Student: The target is a DUF3088 family protein from an unclassified Ensifer: MTTQKLFLLTPGFEADGEKQFCPDCMLLEGVLAVFGQETAGLEVVRVPFAKPRKLLVDLVGEEHQSCPALVREVNGRLVAIDDPKQILAVLHEDFGIPTARGMA

The starting antibody Fv is: VH: EVQLQQPGPVLVKPGASVRMSCKASGYNIKNHFMNWVKQSHGKSLEWIGIISPAFGTTKYNQKFKGKATLTVDTSSSTAYMELNSLTSEDSAVYYCTRGVKSVYSKGGTSYWGQGTSVTVSS VL: DVVLTQTPLSLPVNIGDQASISCKSTKSLHLVNGISNLDWYLQKPGQSPQLLIYLASNRASGVPDRFSGSGSGTDFTLKISRVEAEDLGVYYCFQMSGTYTFGSGTKLEIK

Here is the predicted structure of the unmutated complex.
Amino acid sequence: MTTQKLFLLTPGFEADGEKQFCPDCMLLEGVLAVFGQETAGLEVVRVPFAKPRKLLVDLVGEEHQSCPALVREVNGRLVAIDDPKQILAVLHEDFGIPTARGMA
Amino acid sequence: EVQLQQPGPVLVKPGASVRMSCKASGYNIKNHFMNWVKQSHGKSLEWIGIISPAFGTTKYNQKFKGKATLTVDTSSSTAYMELNSLTSEDSAVYYCTRGVKSVYSKGGTSYWGQGTSVTVSS
Amino acid sequence: DVVLTQTPLSLPVNIGDQASISCKSTKSLHLVNGISNLDWYLQKPGQSPQLLIYLASNRASGVPDRFSGSGSGTDFTLKISRVEAEDLGVYYCFQMSGTYTFGSGTKLEIK
């Protein structure tokens, strides 16, 4: 049973007339790829660049669509962590991934 | 439009069980919390429990552990509460309610069923 | 358990008066980022409760701006700047920190 969902932008999107990716989302994709055993219980949801990002909006509303977003259930409310440093800290605490060097 | 529909009054015997429904319409029940609330006649509101289908969580007021069971059937968009081993102290109005789920909501509100009155008589 | 103490328990008013209701918690209701997990409800006679204020200070949709909530941590206040007849009923605070509890209620009634 998971109380957390990690939302990431699908890589390889077009923005401002050029192909781009979200650097913070790719950081987390790398963490998931390397530490997949530790994070196996984490639900990961990939959403398109284009808004509205329905799966995320359905949980936390239209005004919080930035990715990455770690959506958590806390005391009867949904909260989202969108700072990659804080997301990595939670993944270390809850899933046991190594600490991120230089991001403390 | 968001609506929560609850059945009308029920009369039950002591020792029996009752399962009451809360049919949700106008939204996806999977993406929201559902709370259940008891109100005895002339008394304050008392929280029973909360269920979150999206996160697979169910939490009960300690007073109602073993008394109440919360479930959700997402295919029928219906939440259920079962009360077992009924006594006269269980006579009350029981509400289902959907509150504001996100800390980022602007202009949110709660939705309440009209309540199911349960009368336990010997 | 977290106990919510509402004062006063009964608040007689004239139409047009200001009204203030206190809710004090035995435990901090801090959720995240300075946000307190405290809601206010009104139950009018014969009706289901309705949300007035969520997360201490946010007015729910459709609630007039004469209602305001304030406070953080353990001390919270609901204010009504000018009471109208439709505001009469019982006001409850509600918290979701550990155990989830309602306050005992404050009955707003005509003098």

How does it sit on the target?

Tutor: All structures and outcomes here are computed, not measured. Numbering is sequential along each chain. Heavy-chain Lys101 and Val103 in CDR-H3 form backbone hydrogen bonds with target Leu78, a strand residue also contacted by heavy-chain Phe33 and Phe55. Next door, target Arg77 forms a salt bridge with light-chain Asp39, amid light-chain Leu31, Leu55 and Met96. This design is our first reference, the running best on which changes are made and judged.

Student: What does heavy-chain F55V with light-chain L55F/Y100F do?

Tutor: It is expected to reduce affinity sharply, and no reliable pose emerges. Valine probably cannot cover what heavy-chain Phe55 covers, including target Lys5, Glu73 and Leu78. The light-chain changes add bulk beside target Arg77 and remove a hydroxyl that can bond to target Gly76. Any could be responsible.

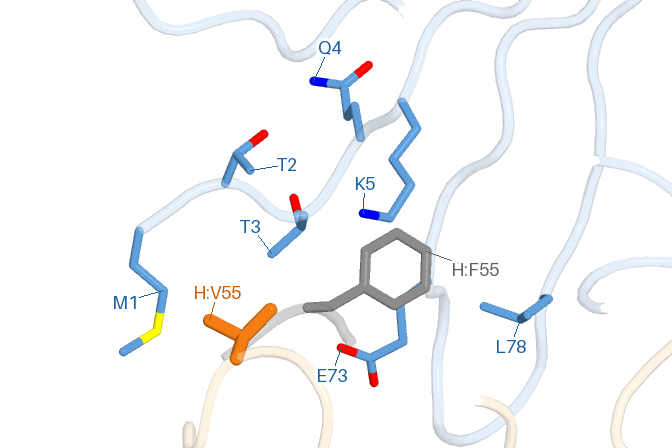
Heavy-chain F55V is overlaid on the earlier pose, old side chain gray and new orange, with target residues including Lys5, Glu73 and Leu78 in blue. Dashes in these pictures mark polar contacts in a single prediction; only those that persist from model to model count as bonds in the text.

Student: And heavy-chain S102Y?

Tutor: On this reference it is computed to be very unfavorable. The CDR-H3 serine rests against target Val60 and hydrogen-bonds to its backbone. The variant cannot be placed confidently, so the cause is unclear.

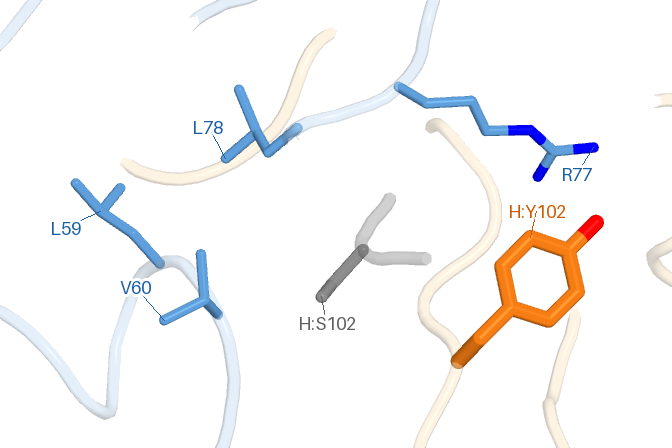
Heavy-chain S102Y is overlaid on the earlier pose near target Val60 and Leu78.

Student: What about heavy-chain K101N/V103Y/Y104S?

Tutor: Together they are expected to reduce affinity greatly. The original residues contact target Leu59, Val79 and His64, respectively. Reshaping all three may spoil the loop's fit, but there is no dependable pose to inspect.

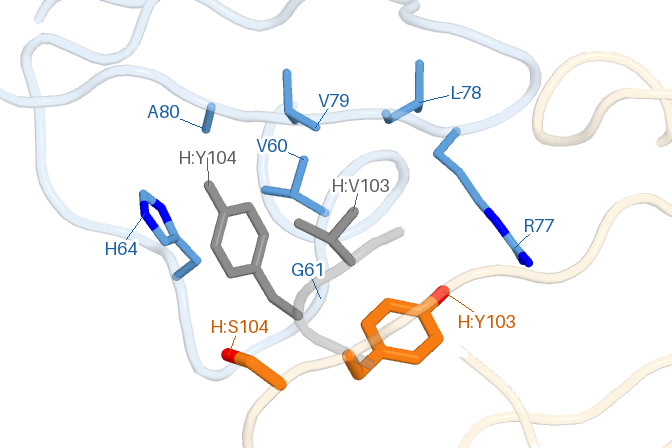
Heavy-chain V103Y/Y104S is overlaid on the earlier pose near target His64, Arg77 and Val79.

Student: How does heavy-chain F55M/V103F with light-chain D39Y fare?

Tutor: This round is computed to be strongly unfavorable, with the pose unresolved. It removes target Arg77's salt-bridge partner, drops a ring beside target Leu78 and adds bulk near target Val79. Their effects cannot be separated.

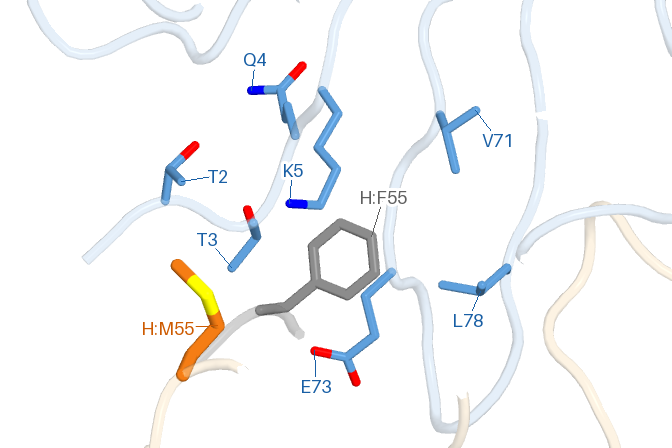
Heavy-chain F55M is overlaid on the earlier pose near target Lys5, Glu73 and Leu78.

Student: And heavy-chain T57V?

Tutor: It is expected to enhance affinity and becomes the reference. In CDR-H2, threonine's hydrogen bond to target Glu73 gives way to valine packing against target Thr2 and Glu73. Heavy-chain Phe55 trades packing with target Thr3 for a backbone hydrogen bond. A similarly sized nonpolar group may let this loop settle better.

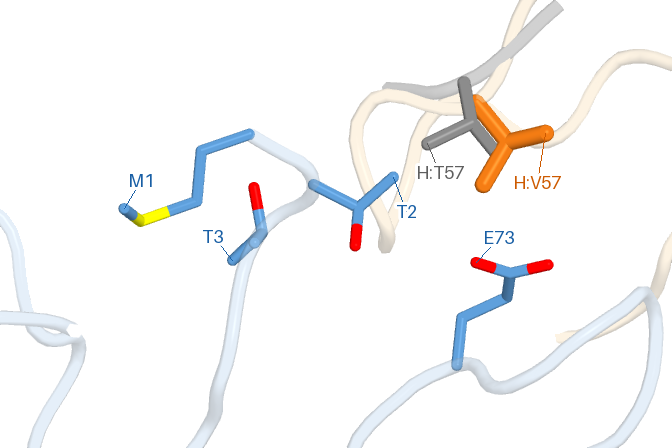
Heavy-chain T57V appears with target Thr2, Thr3 and Glu73.

Student: What does light-chain L55N do?

Tutor: The change is computed to be unfavorable. The CDR-L2 leucine lies against target Arg77, whereas asparagine hydrogen-bonds to it. That arginine also loses contact with light-chain Leu31 and its bond to the heavy-chain Val100 backbone. Apparently a new polar bond does not repay the lost nonpolar support.

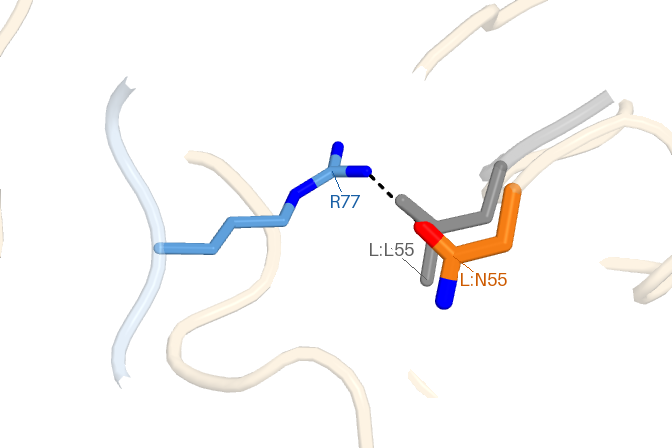
Light-chain L55N appears beside target Arg77.

Student: What about heavy-chain S102Y on this reference?

Tutor: It is expected to reduce affinity severely. Here the serine contacts target Leu78. The tyrosine variant has no trustworthy pose, and the contacts do not explain why.

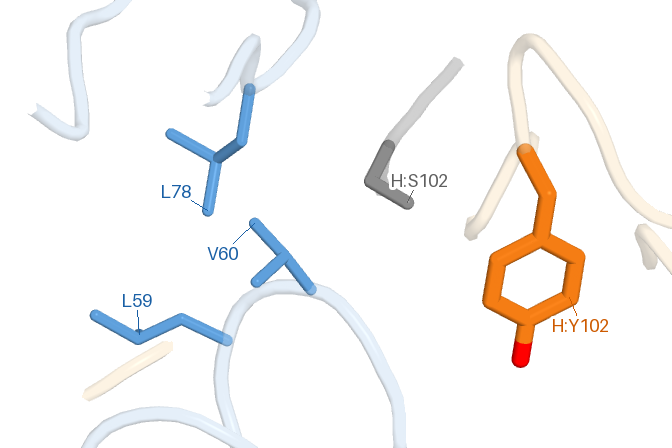
Heavy-chain S102Y is overlaid on the earlier pose near target Leu59, Val60 and Leu78.

Student: And heavy-chain S52F/A54S/V100I?

Tutor: This combination is computed to be favorable, and all three carry forward. Heavy-chain Ser52 has no steady target contact, but phenylalanine reaches target Leu78. The other two positions keep their backbone hydrogen bonds to target Lys5 and Arg77, respectively. Covering the leucine plausibly helps, though this round isolates no single change.

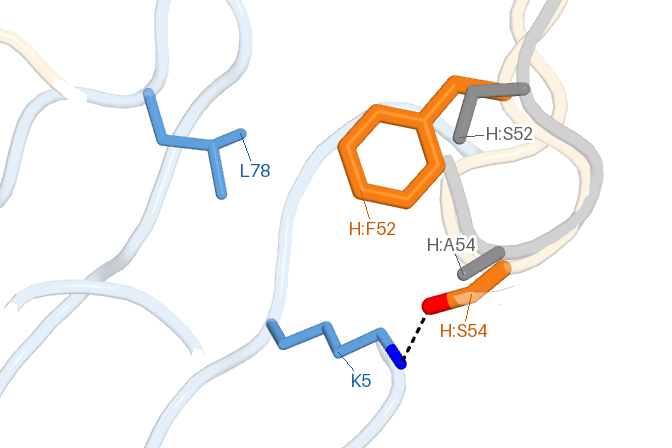
Heavy-chain S52F/A54S appears with target Lys5 and Leu78.

Student: How does heavy-chain V103I fare?

Tutor: Predicted affinity is about the same, so valine stays. Isoleucine keeps the packing against target Arg77 and Val79 and the backbone bond to target Leu78. Its extra carbon finds no new partner.

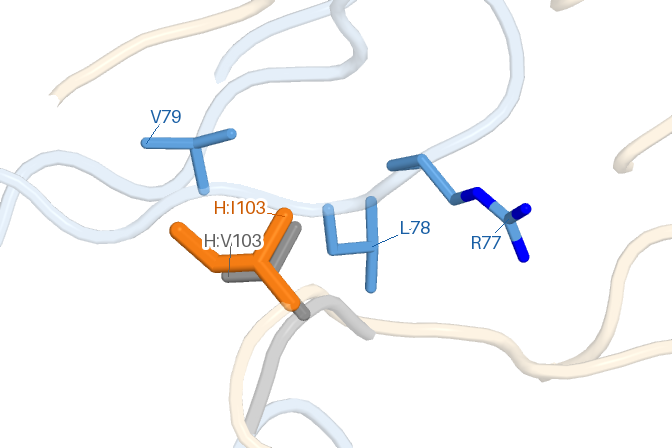
Heavy-chain V103I appears with target Arg77, Leu78 and Val79.

Student: And heavy-chain Y104Q?

Tutor: It is computed to be roughly neutral and is not kept. Glutamine gives up contact with target Val60 and Val79 but retains His64 and Ala80, including the hydrogen bond to the latter's backbone. The ring seems dispensable here.

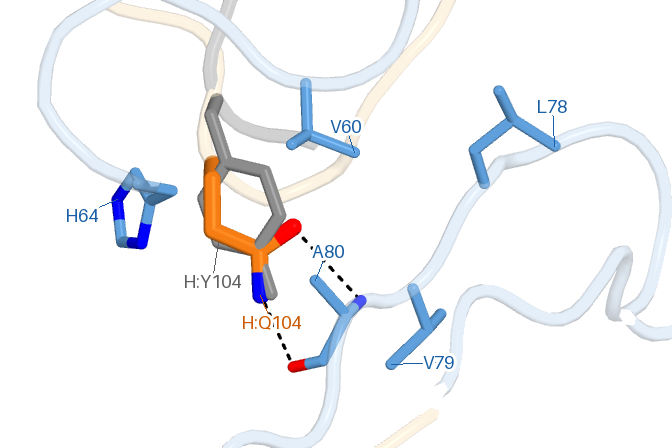
Heavy-chain Y104Q appears with target Val60, His64, Val79 and Ala80.

Student: What about heavy-chain S102Y on this reference?

Tutor: Now it is expected to enhance affinity, and it joins the reference. Serine touches target Val60 and Leu78. Tyrosine also reaches target His64, Val79 and Ala80 and hydrogen-bonds to the histidine, while heavy-chain Tyr104 relinquishes target Val60 and His64. The ring suits this largely nonpolar patch with a polar edge. Only heavy-chain S52F/A54S/V100I separates this attempt from the previous one, so that set apparently lets tyrosine fit, though the contacts do not show how.

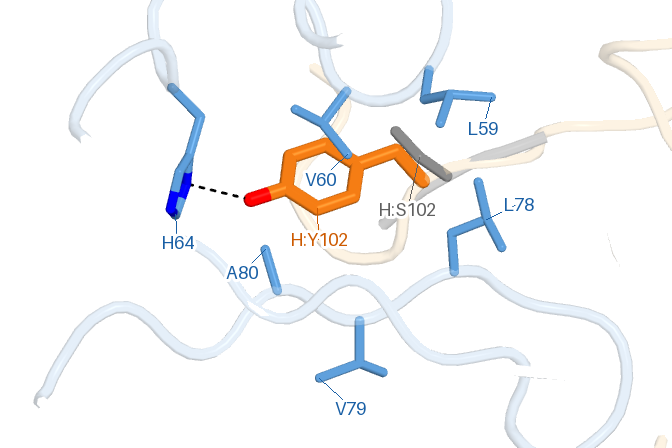
Heavy-chain S102Y appears with target Val60, His64, Leu78, Val79 and Ala80.

Student: What does heavy-chain F52H do?

Tutor: It is computed to be highly unfavorable. Phenylalanine sits against target Leu78, whereas histidine only grazes target Leu59 and Leu78. Light-chain Gly98 and Tyr100 also lose contact with target Asn75. A smaller, more polar ring seems a poor match for these leucines.

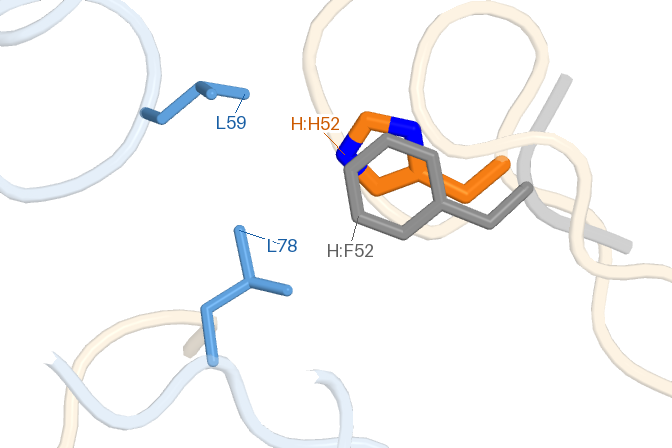
Heavy-chain F52H appears with target Leu59 and Leu78.

Student: And heavy-chain G99R/V103I with light-chain S97N?

Tutor: That set is expected to reduce affinity markedly and yields no reliable pose. Beforehand, the glycine has no steady target contact, the valine lies against target Val79, and the serine just brushes target Asn75. Since isoleucine is tolerated in an earlier round, suspicion falls on the other two.

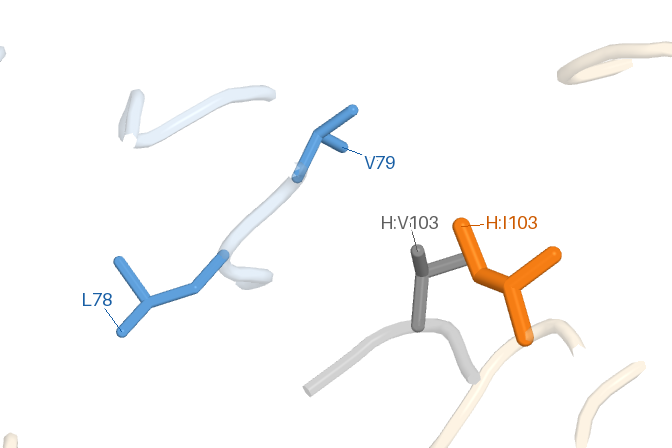
Heavy-chain V103I is overlaid on the earlier pose near target Leu78 and Val79.

Student: How does heavy-chain I50T/V57R/I100T fare?

Tutor: It is computed to be very unfavorable, leaving the placement uncertain. The original residues respectively skim target Gly76, contact Glu73 and bond through the backbone to Arg77. Arginine might seem to suit the glutamate, but making all three nonpolar side chains polar may unsettle the loops.

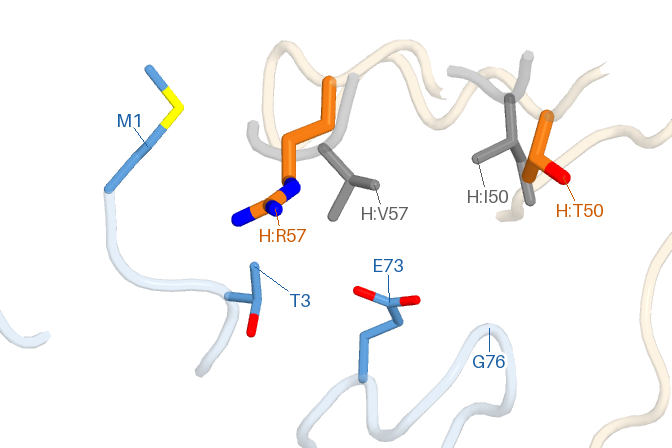
Heavy-chain I50T/V57R appears with target Glu73 and Gly76.

Student: What about heavy-chain V103I on this reference?

Tutor: Expected affinity is essentially unchanged, and valine remains. Isoleucine adds contact with target Arg77 while heavy-chain Tyr102 loses target Val79, perhaps an even trade.

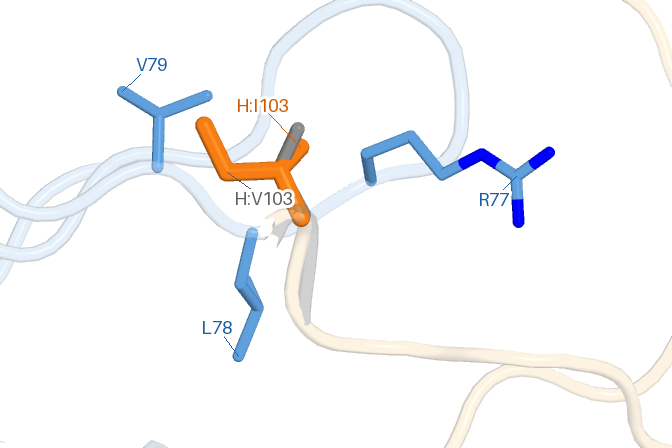
Heavy-chain V103I appears beside target Arg77, Leu78 and Val79.

Student: And heavy-chain K59I/Y102P with light-chain Y100K?

Tutor: These are expected to reduce affinity greatly, with no dependable pose. They remove a salt bridge to target Glu73, the ring spanning target Val60 and Ala80, and the tyrosine against target Asn75 and Gly76. Proline may also distort CDR-H3, but the blame cannot be apportioned.

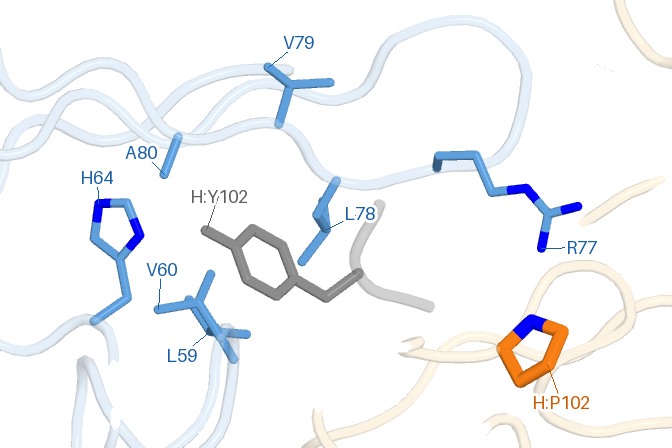
Heavy-chain Y102P is overlaid on the earlier pose near target Val60, His64 and Leu78.

Student: What does heavy-chain G99R do alone?

Tutor: It is computed to be strongly unfavorable, enough to account for the earlier loss in combination. Glycine makes no steady target contact, yet the variant cannot be placed confidently. Perhaps the base of CDR-H3 lacks room for arginine or needs glycine's flexibility.

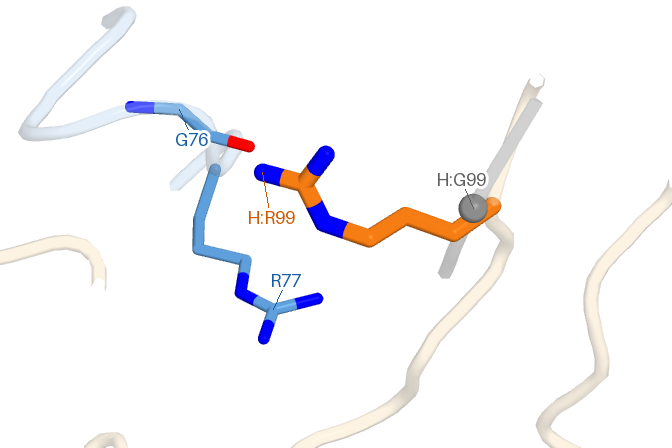
Heavy-chain G99R is overlaid on the earlier pose near target Gly76 and Arg77.

Student: Which design is best overall?

Tutor: The one carrying heavy-chain S52F/A54S/T57V/V100I/S102Y, with the light chain unchanged. Its predicted interface is confident, and the changes are expected to enhance affinity greatly over the start.

Its sequence is: VH: EVQLQQPGPVLVKPGASVRMSCKASGYNIKNHFMNWVKQSHGKSLEWIGIIFPSFGVTKYNQKFKGKATLTVDTSSSTAYMELNSLTSEDSAVYYCTRGIKYVYSKGGTSYWGQGTSVTVSS VL: DVVLTQTPLSLPVNIGDQASISCKSTKSLHLVNGISNLDWYLQKPGQSPQLLIYLASNRASGVPDRFSGSGSGTDFTLKISRVEAEDLGVYYCFQMSGTYTFGSGTKLEIK

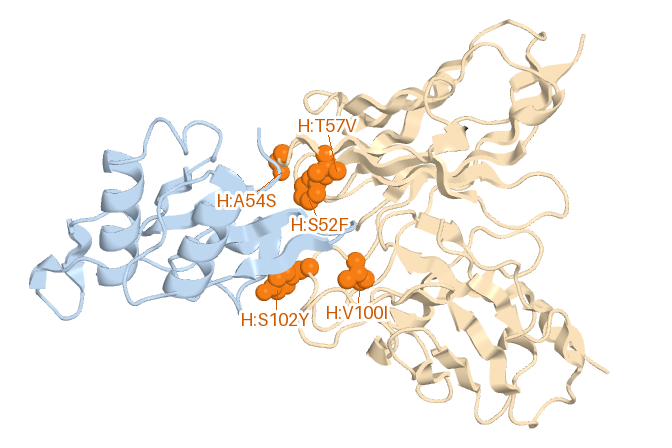
The whole final complex shows the target in pale blue and the binder in pale orange, with side chains that differ from the start as orange spheres.

Student: What does this target want from a binder?

Tutor: The predictions favor aromatic cover for target Leu78, from heavy-chain Phe33, Phe52, Phe55 and Tyr102, alongside backbone pairing from heavy-chain Lys101 and Val103. That tyrosine helps only in the reference carrying heavy-chain S52F/A54S/V100I. For target Arg77, they favor keeping light-chain Asp39 and Asn37 as polar partners, with nonpolar support from light-chain Leu31, Leu55 and Met96. Beside target Glu73, they prefer valine to threonine at heavy-chain 57, while heavy-chain Lys59 supplies the opposite charge.

Heavy-chain 103 tolerates isoleucine, and heavy-chain 104 tolerates glutamine where tried. The predictions discourage histidine at heavy-chain 52, asparagine at light-chain 55, arginine at heavy-chain 99, and replacing several established side-chain contacts at once.